# Designing a minibinder against a pyridoxamine 5'-phosphate oxidase family protein

The target is a pyridoxamine 5'-phosphate oxidase family protein from Mycobacteriales, or possibly one domain of it.

Target sequence: MVRALLDVEITELLQADTVARLATIDPDGYPHVTPIWFLWTADAFHFTSYRDRPHLDRIHADPRVGLVIDIEDELRADGERPNRQVRVTGDAVLTPDTDYLWTDRIRAKYLGAAGDRPRNRERILITVRPREIVAVASV

The site on the target includes strand residues Arg21, Thr34, Pro35, Ile36 and Tyr50, loop residues Asp17, Thr18, Val19, Trp37 and Arg53, and helix residues Tyr110 and Leu111. It offers both nonpolar surface and charged groups.

Starting binder, 66 residues: SQFDSIEDPERVLRIVREQIERGGAGKLPLVRRLFAKLERAVEAGDLIAARALGQIIAETIEAMQQ

Computed backbone of the complex, before any changes:
């Protein structure tokens, strides 16, 4: 059984520290799926990566992306595991993550207060404004 | 997932512990919290939960490294 998520449920899911799965398209048209941390703010999804990650080359060549964020709940007495999910399509925009500002915000979401880390490698911000959002609970 | 062929919840636990050690992720609060959930699932004999938690931890380590 599938129902639409309430706005509060969408907010809770997008604030949770679950992993997003980001789909990118290679030159042969095949999808690749990368587990990646995200921040939802200002009506966009934000991800960061080191410059050399293959998904960045894919986005540079073809900016169309998909992503899913979900939470699977505890096993119920009826044997089902309910799932809440947000699925998104959009076009990704790549910009430098100057001074690791977005990396710091994302890591604060997932890790809390973060300690020092090396900043000797270039990181890239991936911004996705949704073209389409599907937000549902199943079972 | 890499855990789908594992029939023993305790083997899932051992594999995940090794992955956390290799990744240097053992002190991270998110990883500790997820691992505690895995330990409880294994104690309860809940193979489905153990496999799912093992996969989530592996993906968390991968996501952390992006």
């Amino acid at each position: 059984m599938v129902r639409a998520l309430l706005d509060v449920e969408i907010t809770e899911l997008l604030q949770a520290d679950t992993v997003a799965r980001l789909a990118t398209i290679d030159p042969d048209g095949y999808p690749h799926v990368t587990p990646i941390w995200f921040l939802w703010t200002a009506d966009a999804f934000h991800f960061t990566s080191y410059r050399d990650r293959p998904h960045l080359d894919r986005i540079h060549a073809d900016p169309r992306v998909g992503l899913v964020i979900d939470i699977e709940d505890e096993l119920r007495a009826d044997g089902e595991r309910p799932n809440r999910q947000v699925r998104v399509t959009g076009d990704a925009v790549l910009t430098p993550d100057t001074d690791y500002l977005w990396t710091d915000r994302i890591r604060a979401k997932y890790l809390g207060a973060a300690g020092d880390r090396p900043r000797n490698r270039e990181r890239i911000l991936i911004t996705v404004r949704p073209r389409e959002i599907v937000a549902v609970a199943s079972v | 997932s890499q855990f789908d062929s594992i029939e023993d919840p305790e083997r899932v636990l051992r594999i995940v512990r090794e992955q956390i050690e290799r990744g240097g992720a053992g002190k991270l609060p998110l990883v500790r919290r997820l691992f505690a959930k895995l330990e409880r699932a294994v104690e309860a004999g809940d193979l489905i939960a153990a496999r799912a938690l093992g996969q989530i931890i592996a993906e968390t380590i991968e996501a952390m490294q992006q």

Nothing here is measured in a laboratory: every structure is predicted, and every outcome is judged by computation. Each step makes substitutions in the binder and compares the result with the parent, the best design so far.

## Step 1

Problem: What does p.Leu30Tyr/p.Gln66Trp do, placing aromatic rings in helix 2 and at the binder's C-terminus?

Solution: The variant comes out behind in the prediction. In the parent, Leu30 only grazes target Asp17, Trp37 and Tyr110. Gln66 packs against target Thr34 and Ile36, and its backbone hydrogen-bonds to Tyr50 and Arg123. The variant has no reliable pose, and the two substitutions cannot be judged separately.

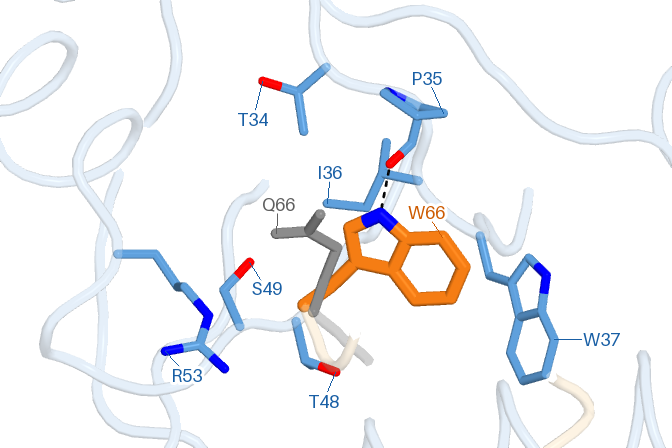
The p.Gln66Trp substitution near target Thr34, Ile36 and Ser49, with the old side chain gray, the new one orange and target residues blue. The close-ups each come from a single predicted structure, whose polar contacts are dashed; the text counts only contacts that most of the models share.

## Step 2

Problem: How does the binder respond to p.Ala63Phe in helix 3?

Solution: This substitution is expected to hurt. The methyl group of Ala63 sits against target Val19, Ile36 and Trp37, and with phenylalanine the binder cannot be placed confidently. A ring suits nonpolar neighbors chemically, but there is probably too little room for one.

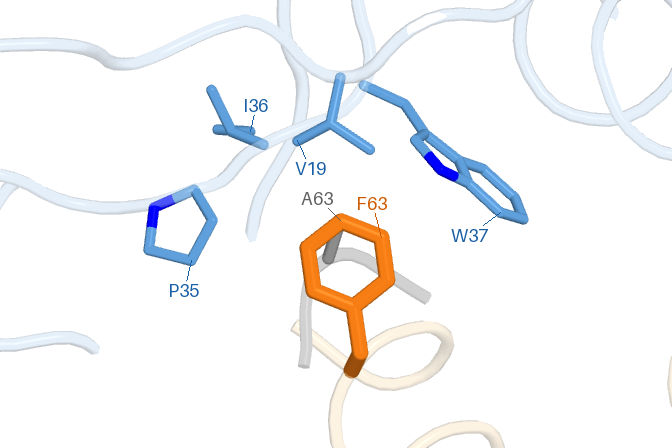
The p.Ala63Phe substitution with target Val19, Pro35, Ile36 and Trp37.

## Step 3

Problem: What follows when p.Leu30Arg puts a positive charge in helix 2?

Solution: Predicted affinity rises sharply. Where leucine made only glancing contact, Arg30 packs against target Asp17 and Thr18, and binder Leu28 now rests on target Trp37. A long, positive side chain plausibly suits this polar, acidic patch, although Arg30 shows no salt bridge. This variant becomes the parent.

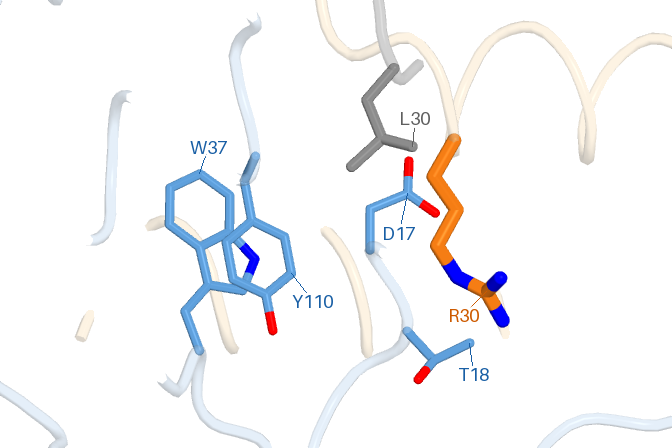
The p.Leu30Arg substitution with target Asp17, Thr18, Trp37 and Tyr110.

## Step 4

Problem: Does reversing a charge in helix 1 with p.Arg11Glu matter?

Solution: The variant is about level with the parent in the prediction. Neither arginine nor glutamate keeps a steady contact with the target, which probably explains the indifference. Arg11 stays.

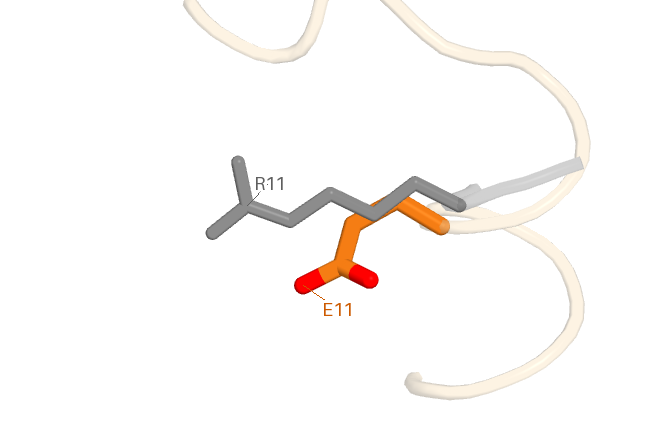
The p.Arg11Glu substitution, with no target residue close enough to be drawn.

## Step 5

Problem: How does p.Arg17Glu/p.Gly23Ser, a pair of substitutions in helix 1, compare with the parent?

Solution: It is superior by the score. Neither binder position touches the target steadily, before or after, but Lys27 in the following loop gains packing against target Leu111. The effect may be indirect, through helix shape or overall charge, and neither substitution can be credited alone. Both are carried forward.

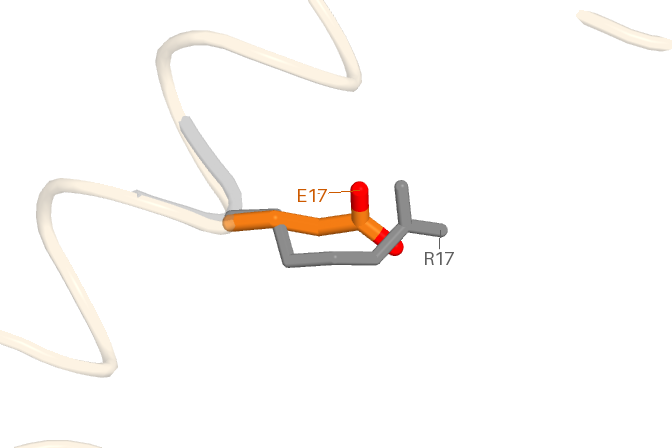
The binder's p.Arg17Glu substitution, with no target residue near enough to be drawn.

## Step 6

Problem: What happens with the flexible, nonpolar side chain of p.Ala63Met?

Solution: Predicted affinity falls steeply. Ala63 in this parent nestles against target Val19, Pro35, Ile36 and Trp37, whereas the methionine variant finds no convincing pose. Even a side chain that can bend seems too large here.

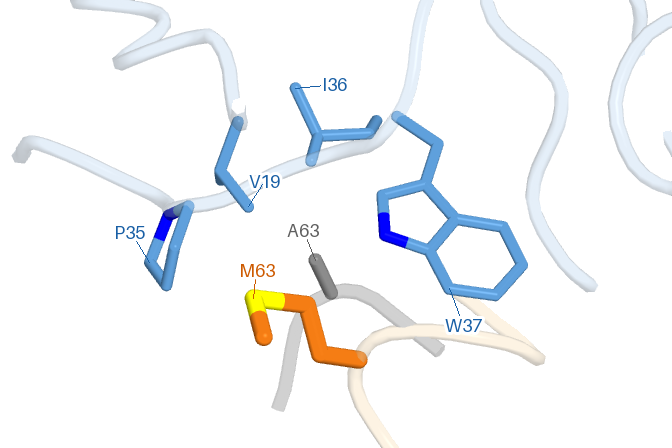
The p.Ala63Met substitution beside target Val19, Pro35, Ile36 and Trp37.

## Step 7

Problem: What is the effect of p.Met64Trp, near the end of helix 3?

Solution: The variant is inferior by the score. Trp64 keeps methionine's contact with target Trp37 and adds Arg117, while binder Arg30 gains a salt bridge to target Asp17. However, binder Lys27 loses target Leu111, and binder Leu28 loses both Trp37 and Leu111. The larger ring may shift how the binder sits, at a cost the new contacts do not repay.

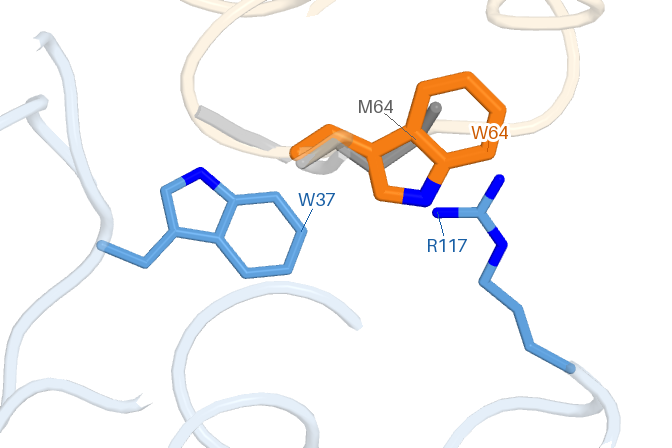
The p.Met64Trp substitution with target Trp37 and Arg117.

## Step 8

Problem: How does the binder fare with a short, branched terminal residue, p.Gln66Val?

Solution: It comes out far behind in the prediction. Val66 retains the backbone hydrogen bond to target Tyr50 and the packing on Ile36, and it adds Ser49. It loses the packing on Thr34 and the backbone bond to Arg123. Glutamine's reach and polar tip may fit this spot better than a compact hydrocarbon does.

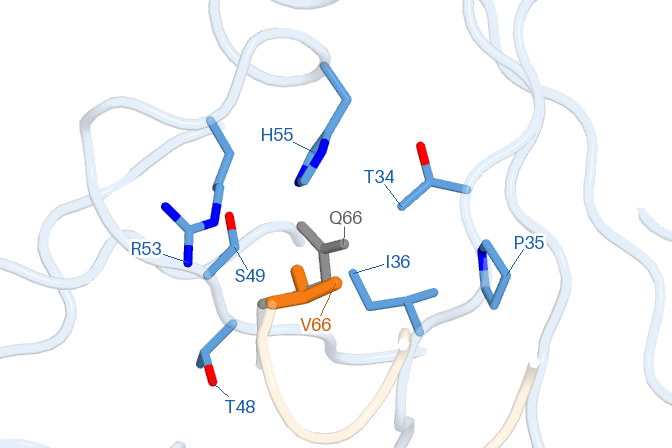
The p.Gln66Val substitution among target Thr34, Ile36, Ser49 and Arg53.

## Step 9

Problem: What does p.Ala63Trp do in helix 3?

Solution: It is expected to hurt badly. No dependable pose remains to replace alanine's fit against target Val19, Pro35, Ile36 and Trp37. As with phenylalanine and methionine, crowding is the likely cause.

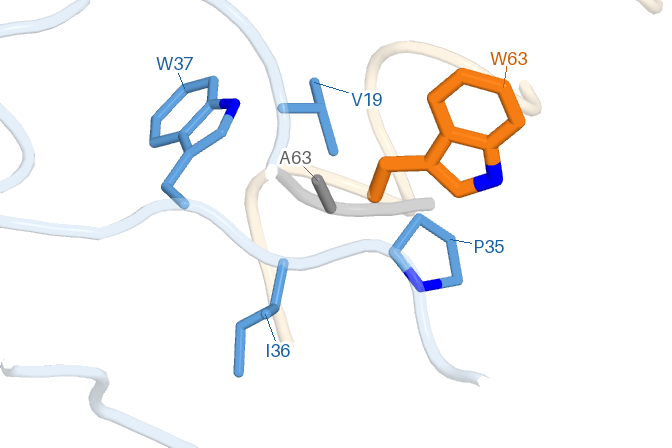
The p.Ala63Trp substitution with target Val19, Pro35, Ile36 and Trp37.

## Step 10

Problem: How does p.Glu62Lys, a charge reversal in helix 3, change the prediction?

Solution: Predicted affinity falls. Glutamate and lysine both pack against target Pro35, so the contacts do not explain the difference. One possibility is that a positive charge is less welcome at a site containing several arginines.

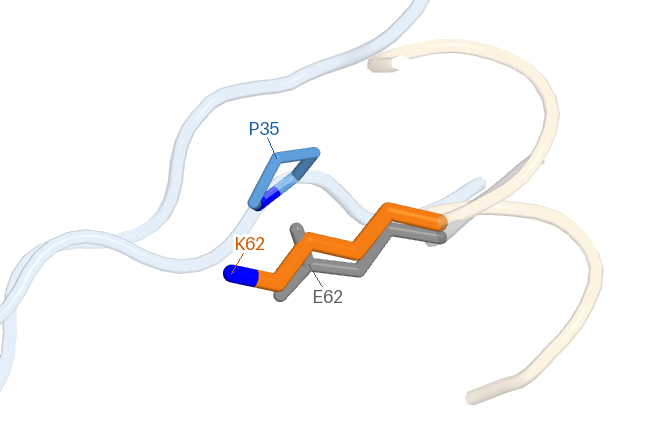
The p.Glu62Lys substitution next to target Pro35.

## Step 11

Problem: What results from placing a charged residue in helix 3 with p.Ala63Arg?

Solution: By the score, the variant is greatly inferior. Its position on the target is uncertain. Arginine would bring both bulk and charge to the nonpolar patch of target Val19, Pro35, Ile36 and Trp37. Since uncharged replacements also fall behind, size is the simplest shared explanation.

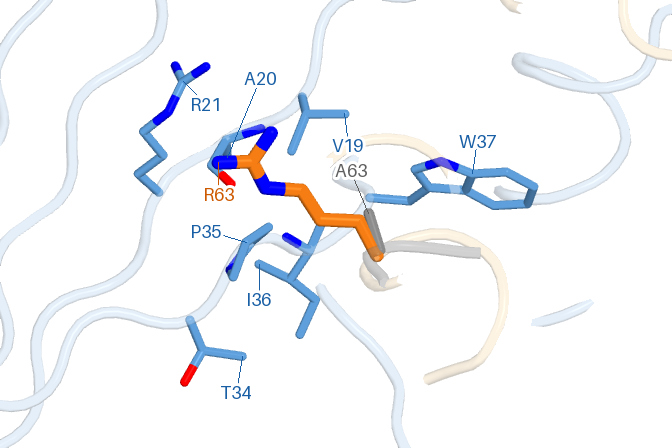
The p.Ala63Arg variant laid onto the earlier design's pose, with target Val19, Arg21, Pro35, Ile36 and Trp37.

## Step 12

Problem: What happens when p.Leu28Ala trims a side chain in the loop between helices 1 and 2?

Solution: The variant comes out ahead in the prediction. Leu28 packs against target Trp37 and Leu111, while Ala28 merely brushes Tyr110 and Leu111. Binder Lys27 also loses its packing on Leu111, and Gln66 loses its backbone bond to target Arg123. In exchange, binder Thr60 gains a hydrogen bond to target Trp37.

Removing bulk may let helix 3 settle more favorably against that tryptophan. This variant is the new parent.

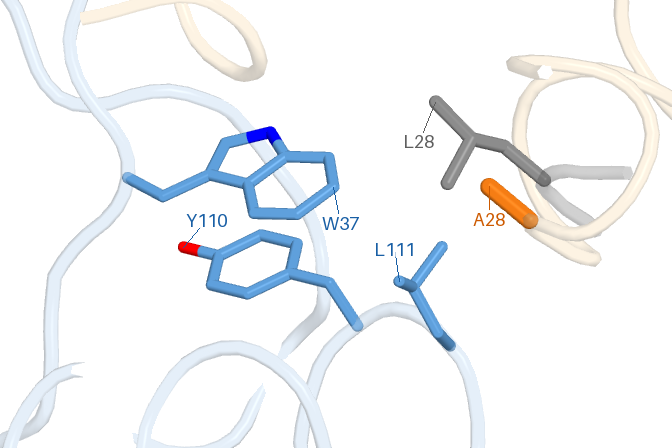
The p.Leu28Ala substitution with target Trp37, Tyr110 and Leu111.

## Step 13

Problem: What does a long, positive side chain at the C-terminus, p.Gln66Arg, do?

Solution: Predicted affinity drops a long way. Gln66 packs on target Thr34 and Ile36 and pairs its backbone with Tyr50, but the arginine variant has no trustworthy pose. Repulsion from nearby target Arg53 could contribute. Uncharged valine also falls behind, however, so the spot may depend on glutamine's particular shape and polarity.

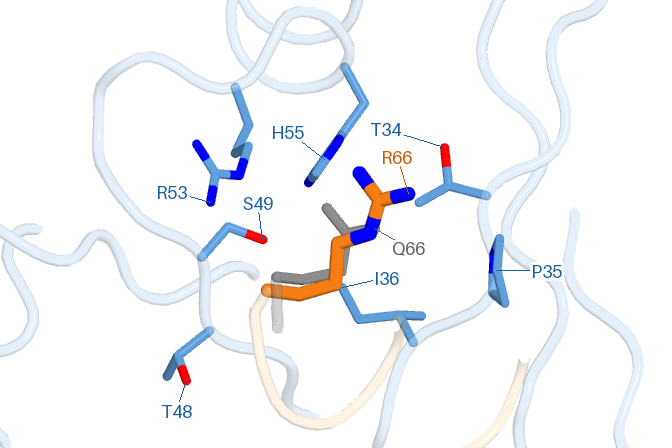
The p.Gln66Arg substitution near target Thr34, Ile36, Arg53 and His55.

## Step 14

Problem: How does p.Lys27Val/p.Ala63Trp, changing the loop and helix 3 together, perform?

Solution: The pair is expected to hurt greatly. In the parent, Lys27 just skims target Leu111 and Asp116, while Ala63 sits against the Val19, Pro35, Ile36 and Trp37 patch. The variant cannot be positioned reliably. Trp63 alone causes a large drop in step 9 and is probably sufficient here, leaving the effect of Val27 unknown.

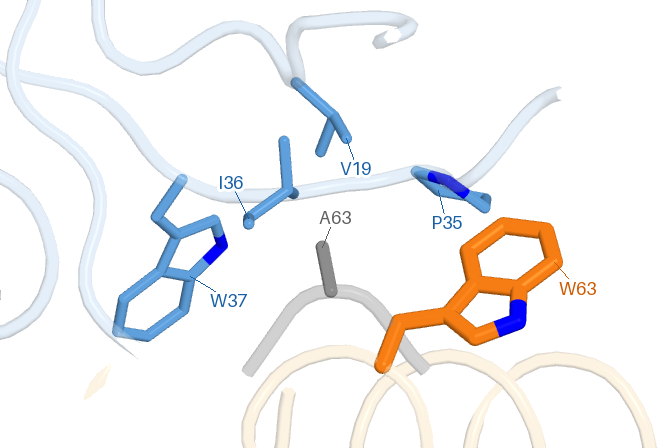
The p.Ala63Trp substitution from this pair, with target Val19, Pro35, Ile36 and Trp37.

## Step 15

Problem: What comes of p.Ala28Leu/p.Gln66Gly, which restores the loop leucine and removes the terminal side chain?

Solution: This design ends up far behind in the prediction and has no well-defined pose. Step 12 already favors alanine over leucine near target Leu111. Glycine also lacks a side chain to pack on target Thr34 and Ile36, and its flexibility may loosen the backbone bond to Tyr50. Both substitutions may contribute, but Gly66 is not tested alone.

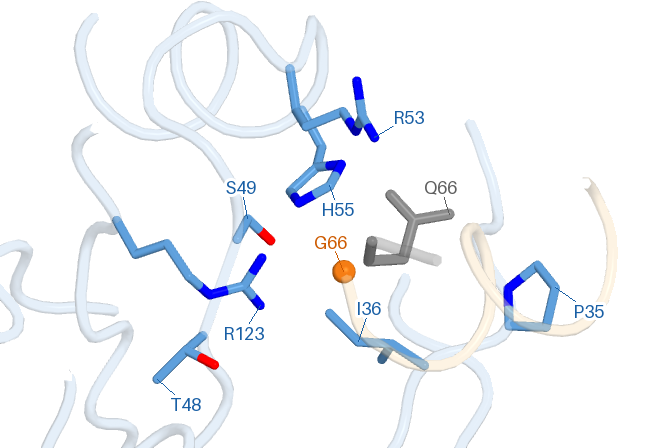
The p.Gln66Gly substitution near target Ile36, Ser49, Arg53 and Arg123.

## Step 16

Problem: What is the effect of shortening a helix 2 side chain with p.Arg30Ala?

Solution: The variant is inferior by the score. Arg30 packs against target Asp17 and Thr18, whereas Ala30 scarcely reaches Asp17. Binder Thr60 also trades its hydrogen bond to target Trp37 for packing on Val19. Together with step 3, this suggests that arginine supplies reach and charge that alanine and leucine lack. Arg30 stays.

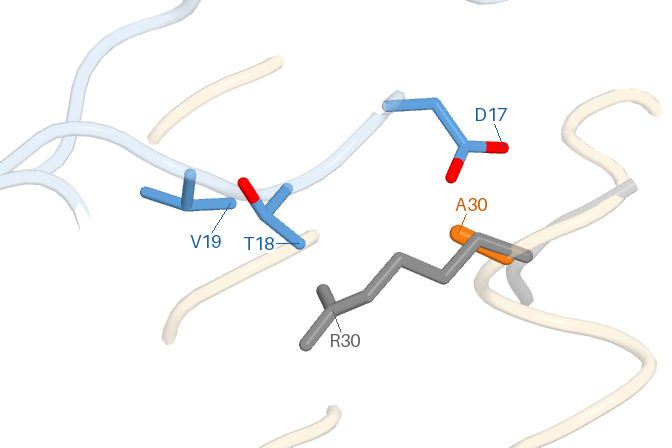
The p.Arg30Ala substitution with target Asp17, Thr18 and Val19.

## What this target wants from a binder

The best design overall comes from step 12 and carries p.Arg17Glu/p.Gly23Ser/p.Leu28Ala/p.Leu30Arg. It comes out far ahead of the starting binder in the prediction, and its interface is modelled with confidence.

Final binder: SQFDSIEDPERVLRIVEEQIERSGAGKAPRVRRLFAKLERAVEAGDLIAARALGQIIAETIEAMQQ

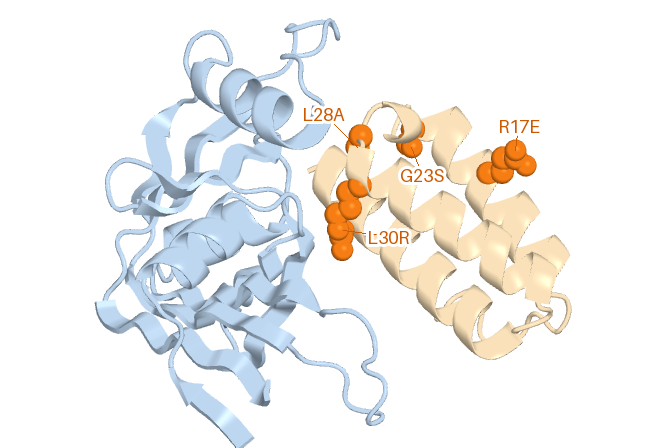
The whole final complex, with the target pale blue, the binder pale orange and the side chains that differ from the start as orange spheres.

Helix 3 and the C-terminus carry most of the modelled interface. The predictions favor a very small side chain at binder position 63, where alanine fits against target Val19, Pro35, Ile36 and Trp37. They favor glutamine at 66, packing on target Thr34 and Ile36 with a backbone bond to Tyr50. Methionine is preferred to tryptophan at 64, and glutamate to lysine at 62.

In helix 2, the predictions favor a long, positive arginine at 30, facing target Asp17 and Thr18. In the preceding loop, they favor a small residue at 28, which accompanies the hydrogen bond from binder Thr60 to target Trp37.

Other modelled contacts involve binder residues that are never varied: salt bridges from Arg33 to target Asp17 and from Glu59 to target Arg21, and a backbone bond from Gln65 to target Arg53. Binder Glu17 and Ser23 are favored only as a pair and make no steady contact.

The predictions argue against enlarging Ala63, replacing Gln66 with valine or arginine, shortening Arg30, or adding bulk at 28 or 64. Around target Trp37, they appear to reward close fit more than larger hydrophobic side chains.